Nanobody variants against a lipoyl-binding domain

The nanobody covers a patch of strands and loops on its target, a lipoyl-binding domain-containing protein from Pseudomonadota. The patch combines an acidic, polar loop with strands where hydrophobic side chains lie beside glutamate.

Target sequence: MSEIELRSDVTGSVWRVLLKEGDAVDEDQSLMILESMKMEIPLAASESGRIARILVQEGDAIREGQVVAVLEV

Starting binder sequence: QLQLQESGPGLVKPSETLSLTCTVSGGSVSEYGYYWGWIRQPPGKGLEWIGHILEGVYTNYEPSLENRVTISVDTSKNQFSLKLSSVTAADTAVYYCARSKGRYDYDHRGQGTLVTVSS

This is the structural model for those sequences.
Amino acid sequence: MSEIELRSDVTGSVWRVLLKEGDAVDEDQSLMILESMKMEIPLAASESGRIARILVQEGDAIREGQVVAVLEV
Amino acid sequence: QLQLQESGPGLVKPSETLSLTCTVSGGSVSEYGYYWGWIRQPPGKGLEWIGHILEGVYTNYEPSLENRVTISVDTSKNQFSLKLSSVTAADTAVYYCARSKGRYDYDHRGQGTLVTVSS
């Protein structure tokens, strides 16, 4: 098995975290919602797998390119 | 092509629950990344956002309605629904179901259905 990093496409903050470490996730399923310029932006899994780590929590500031989660695929 | 169609009773008595269903065709309510929502337009007023649901699990509701609103999805019928409890005359409006990619970025909307709250 391998791990892949999921990164934010925006600078903003974490609005909601929808899944937790250990959860199975499907490709394109949202695992958290980010906020940028008062818009909700779902962050989706790029591949099906399992959430190995979530590196941020609700309310955290984030920058474009920041790793926010790690999947086991 | 994706189409959304509202259905439900057009007349609801005060204090009862308004219940509407949106039937989705040409697409799936289960599709990831889309919000499924309800908006309304009271007579002589602008559009009011009621709330939405993302991927069957994440709901967000207009704060003034939060205690009276439930939005849910029925994947087996490819539908989503609105329940608004304890209605008053202020809830009389044309109700629309809608899909969006973001919270306020509706790309499809139904034709609307009038719901009148009256004795």

All structures and changes in binding described here are computed predictions, not experimental observations. Residues are numbered sequentially along each chain, not by an antibody scheme.

The starting interface uses two of the binder's three complementarity-determining regions (CDRs). In CDR1, Tyr32 lies against the acidic loop, while Tyr35 reaches target Glu40 and Pro42. In CDR2, Leu54, Glu55, Tyr58 and Asn60 meet target Ile33, Ser30, Leu18 and Glu40, respectively. Each variant makes one mutation in the working design, the best binder so far, and is ranked against it.

1. Tyr32Arg, in CDR1, ranks far lower. The tyrosine hydrogen-bonds to target Asp26 and rests against Asp26, Asp28 and Gln29. Arginine might seem a natural partner for this acidic loop, but the variant has no reliably predicted placement, suggesting that opposite charge cannot replace the ring's fit.

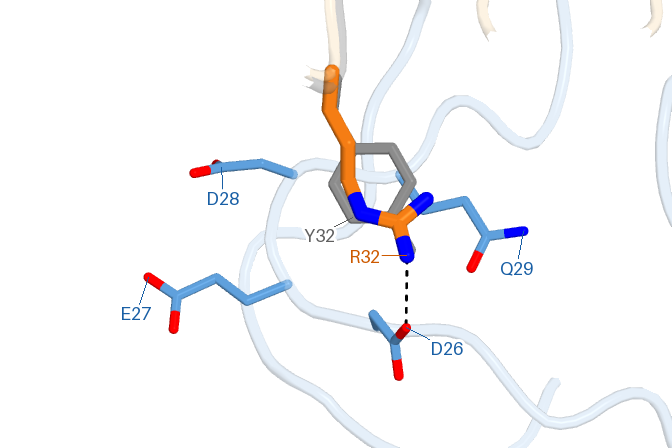
Tyr32Arg beside target Asp26, Glu27, Asp28 and Gln29, with the old side chain gray, the new one orange and target residues blue. Only one of the repeated predictions is pictured each time, with dashes for its possible hydrogen bonds; the discussion ignores those that don't recur across predictions.

2. Tyr32Pro also ranks far lower. Proline lacks both the aromatic ring and the hydroxyl that meet the target loop, and it restricts the backbone. Either cost could matter, as the modelled complex is too uncertain to separate them.

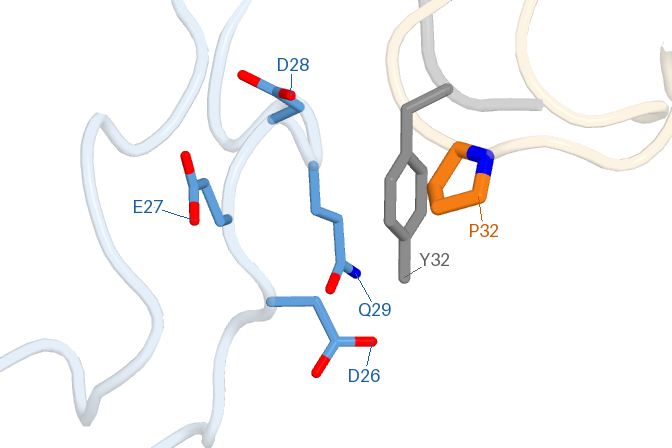
Tyr32Pro beside target Asp26 through Gln29.

3. Gly102Ser, in CDR3, ranks lower. The glycine only grazes target Glu40, and the variant's placement is unclear, so contacts explain little. The position may need glycine's small size or backbone freedom.

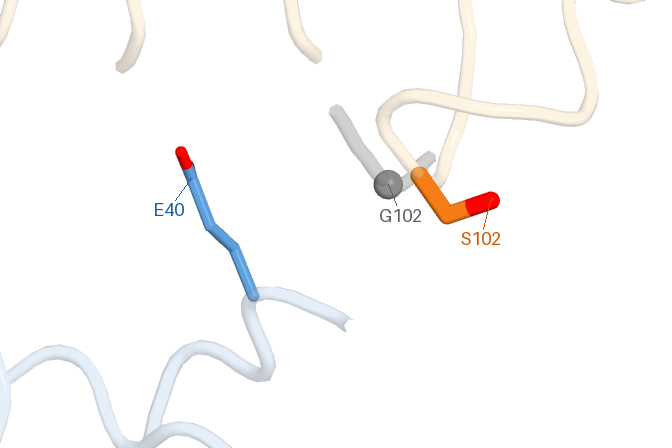
Gly102Ser near target Glu40.

4. With Glu55Arg in CDR2, the binder ranks far lower. The glutamate lies against target Ser30 and hydrogen-bonds to it, including to its backbone. No dependable complex emerges with arginine, which is longer and whose side chain cannot take over glutamate's role as a hydrogen-bond acceptor.

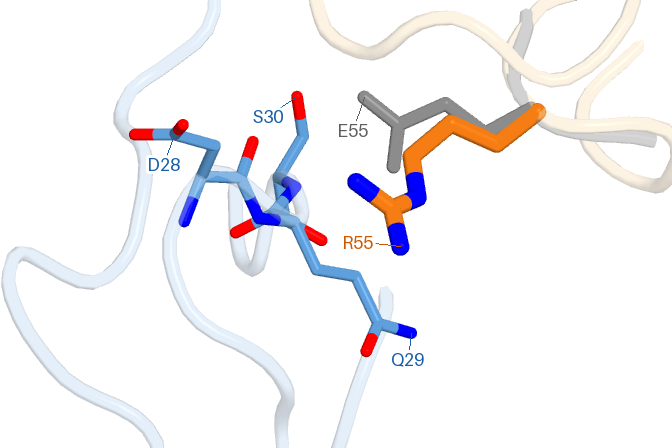
Glu55Arg, overlaid on the earlier design's pose, with target Asp28, Gln29 and Ser30.

5. Tyr58Glu, also in CDR2, ranks far below the working design. The tyrosine packs against target Leu18. A charged carboxylate is probably a poor neighbor for that hydrophobic side chain, although the variant's own contacts are uncertain.

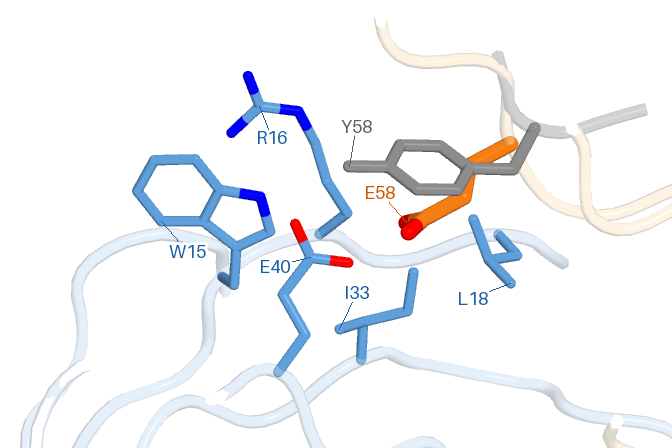
Tyr58Glu, overlaid on the earlier design's pose, with target Trp15, Arg16, Leu18, Ile33 and Glu40.

6. The CDR2 mutation Leu54Val ranks far lower. Leucine touches target Ile33, whereas the valine variant cannot be placed with confidence. Valine is still hydrophobic, but it is shorter and branches closer to the backbone, so reach or shape may be what counts.

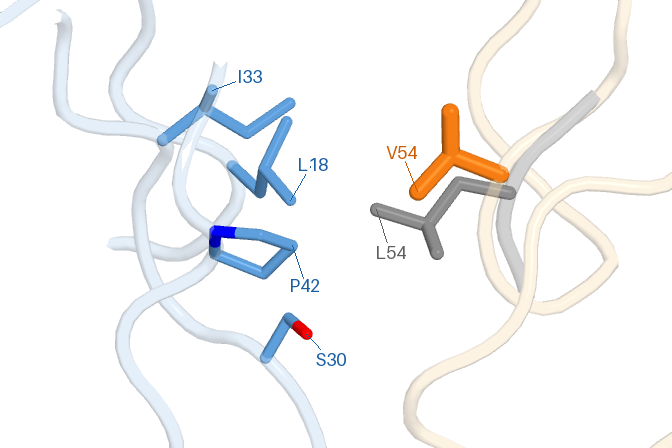
Leu54Val, overlaid on the earlier design's pose, with target Leu18, Ser30, Ile33 and Pro42.

7. Tyr58Leu ranks far lower. Leucine could in principle preserve a hydrophobic contact with target Leu18, yet the prediction settles on no clear arrangement. Together with Tyr58Glu, this suggests a need for tyrosine's broad ring, its hydroxyl, or both.

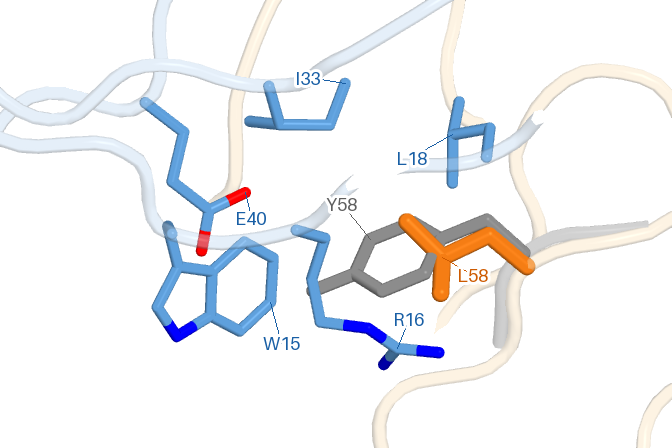
Tyr58Leu among target Trp15, Arg16, Leu18, Ile33 and Glu40.

8. Arg103Lys, in CDR3, ranks higher and becomes the working design. Arginine only brushes target Glu40, and lysine holds no steady contact. Elsewhere, binder Leu54 trades target Ile33 for Pro42, and binder Tyr58 gains packing against target Glu40. The benefit may therefore be indirect, arising from a shift in how CDR2 sits.

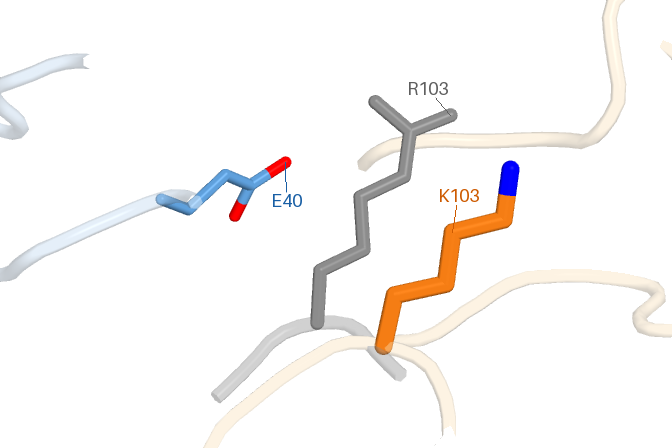
Arg103Lys near target Glu40.

9. Tyr32Asn ranks far lower than this new working design. Asparagine can form hydrogen bonds, but it has neither tyrosine's reach toward target Asp26 nor a ring to lay along Asp28 and Gln29. Its placement is unresolved, and polarity alone appears insufficient.

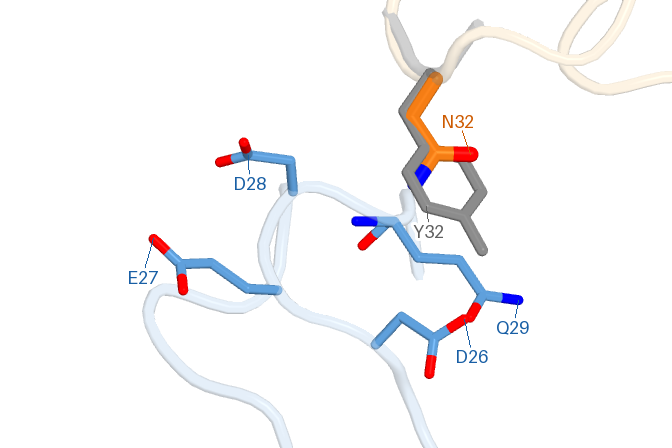
Tyr32Asn, overlaid on the earlier design's pose, with target Asp26 through Gln29.

10. Tyr32Arg, now made alongside binder Lys103, again ranks far lower. The tyrosine's hydrogen bond and packing on the acidic loop are given up with no reliable replacement. The preference for tyrosine thus holds in both backgrounds.

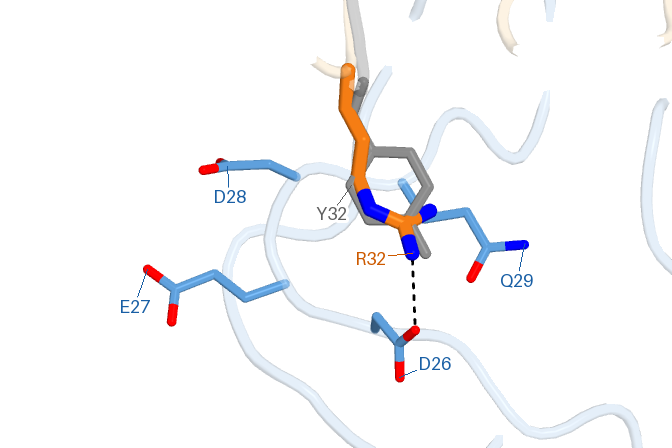
Tyr32Arg with target Asp26, Glu27, Asp28 and Gln29.

11. Tyr35Thr, in CDR1, ranks far lower. The tyrosine hydrogen-bonds to target Glu40 and packs against both Glu40 and Pro42. Threonine keeps a hydroxyl but probably holds it too close to the backbone to reach, though no trustworthy structure confirms this.

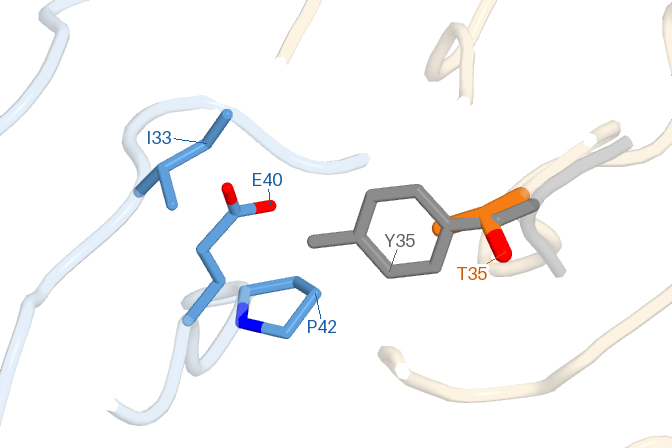
Tyr35Thr beside target Ile33, Glu40 and Pro42.

12. The Glu55Gln variant ranks lower. Glutamine keeps the packing against target Ser30 and the hydrogen bond to its backbone, but loses the other hydrogen bond to that serine. Binder His52 also loses a hydrogen bond to target Glu40, and binder Leu54 leaves target Pro42. A neutral amide seems to replace the carboxylate only in part, consistent with a milder drop than arginine causes.

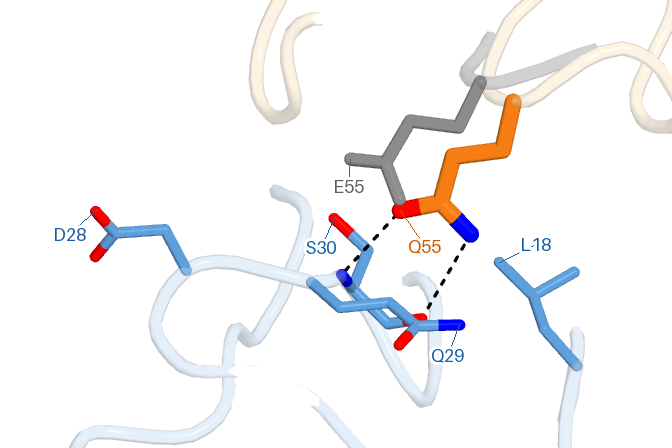
Glu55Gln with target Leu18, Asp28, Gln29 and Ser30.

13. Tyr35Glu ranks far lower. It removes the ring that covers target Pro42 and introduces negative charge near target Glu40, leaving the binding arrangement uncertain. Repulsion may contribute, but neutral threonine also fares badly, so losing tyrosine's shape is the likelier common cause.

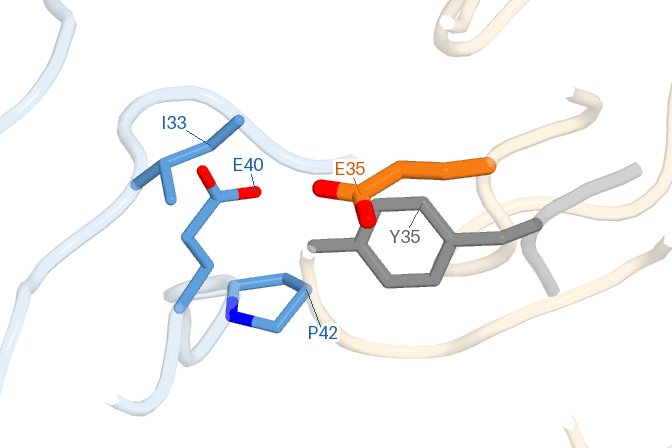
Tyr35Glu beside target Ile33, Glu40 and Pro42.

14. Asn60Arg, in CDR2, ranks higher and is carried forward. Asparagine hydrogen-bonds to target Glu40, whereas arginine forms salt bridges with target Glu35 and Glu40 and packs against Trp15 and Glu40. Its long, positive side chain appears well matched to acids lying beside an aromatic ring. Compare arginine at binder positions 32 and 55: even on an acidic surface, placement matters.

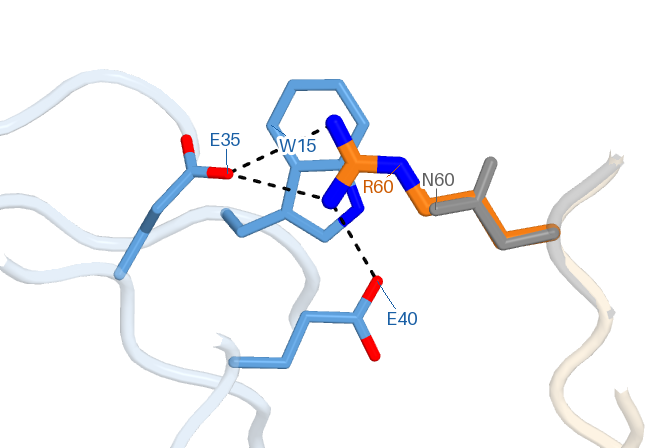
Asn60Arg with target Trp15, Glu35 and Glu40.

15. With Asp105Tyr in CDR3, the binder ranks higher, and the mutation is kept. Neither residue makes a steady contact with the target, so contacts do not explain the gain. Removing a negative charge from a binder facing an acidic protein is one possibility.

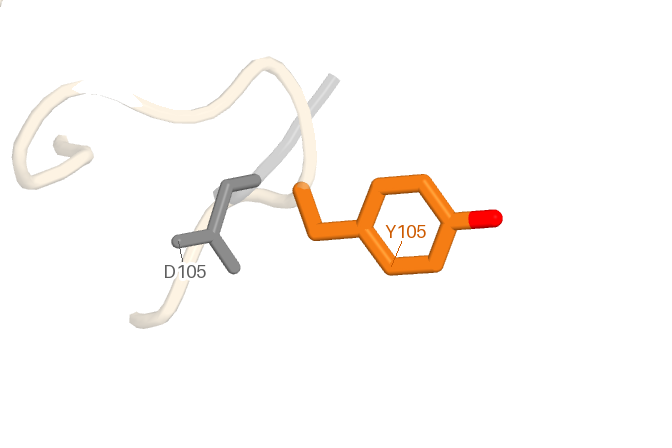
Asp105Tyr, with no target residue close enough to draw.

16. Tyr104Gly, also in CDR3, ranks higher and joins the working design. The tyrosine only skims target Met39 and Glu40, and glycine retains just a faint contact with Met39. Next door, however, binder Lys103 gains a backbone-to-backbone hydrogen bond with target Glu40 and packs against Ile41, while binder Leu54 loses contact with target Pro42. Glycine plausibly lets CDR3 settle against the target strand.

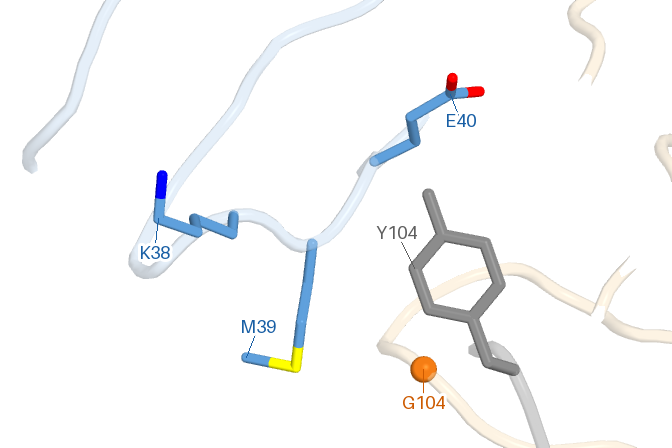
Tyr104Gly beside target Lys38, Met39 and Glu40.

17. Gly104Asp ranks lower, so glycine stays. Aspartate lacks even glycine's light touch on target Met39. Binder Lys103 loses its backbone hydrogen bond and its packing, and binder Tyr35 stops packing against target Glu40, although binder Leu54 regains target Pro42. Since both tyrosine and aspartate rank below glycine, a side chain here may hinder the loop's approach.

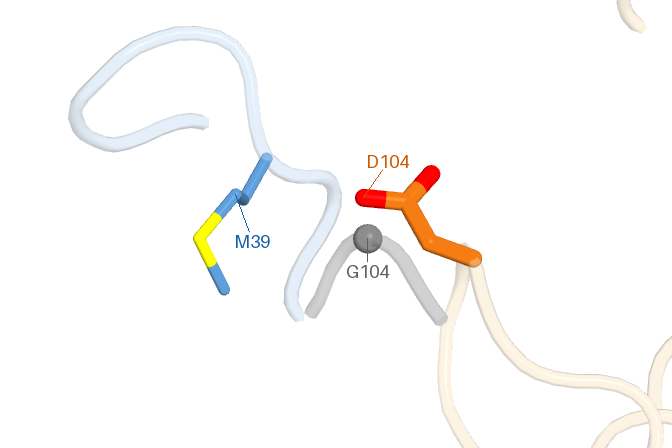
Gly104Asp near target Met39.

The best design overall is variant 16, which carries Asn60Arg, Arg103Lys, Tyr104Gly and Asp105Tyr. It ranks far higher than the start, and its interface is predicted with confidence.

Final binder sequence: QLQLQESGPGLVKPSETLSLTCTVSGGSVSEYGYYWGWIRQPPGKGLEWIGHILEGVYTRYEPSLENRVTISVDTSKNQFSLKLSSVTAADTAVYYCARSKGKGYYDHRGQGTLVTVSS

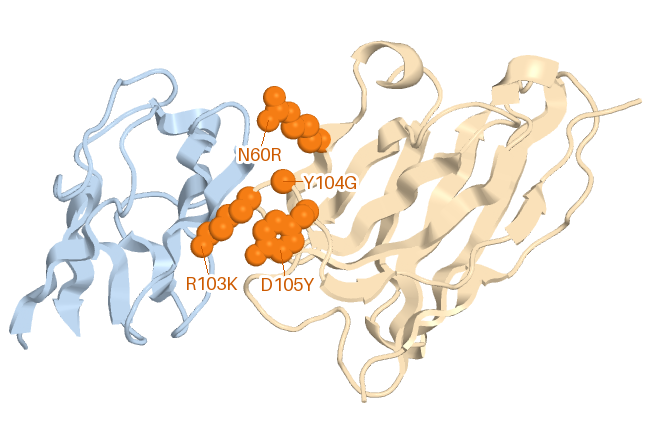
The whole final complex, with the target pale blue, the binder pale orange and side chains that differ from the start as orange spheres.

Against this target, the predictions favor tyrosine at three binder positions. Tyr32 covers the acidic loop and hydrogen-bonds to target Asp26, while Tyr35 spans target Glu40 and Pro42. In the final model, Tyr58 hydrogen-bonds to target Trp15 and Glu40 and also packs against Arg16, Leu18 and Ile33.

Around these rings, they favor a carboxylate at binder position 55 for target Ser30, and arginine at 60 for target Glu35 and Glu40. Target Glu40 is the hub, also bonding to binder His52 and the backbone of binder Lys103. In CDR3, the preferred residues are glycine at 102 and 104, lysine at 103 and, for unclear reasons, tyrosine at 105. The predictions disfavor replacing the interface tyrosines, shortening binder Leu54 to valine, giving those glycines side chains, and adding positive charge at the expense of a well-fitted ring or carboxylate.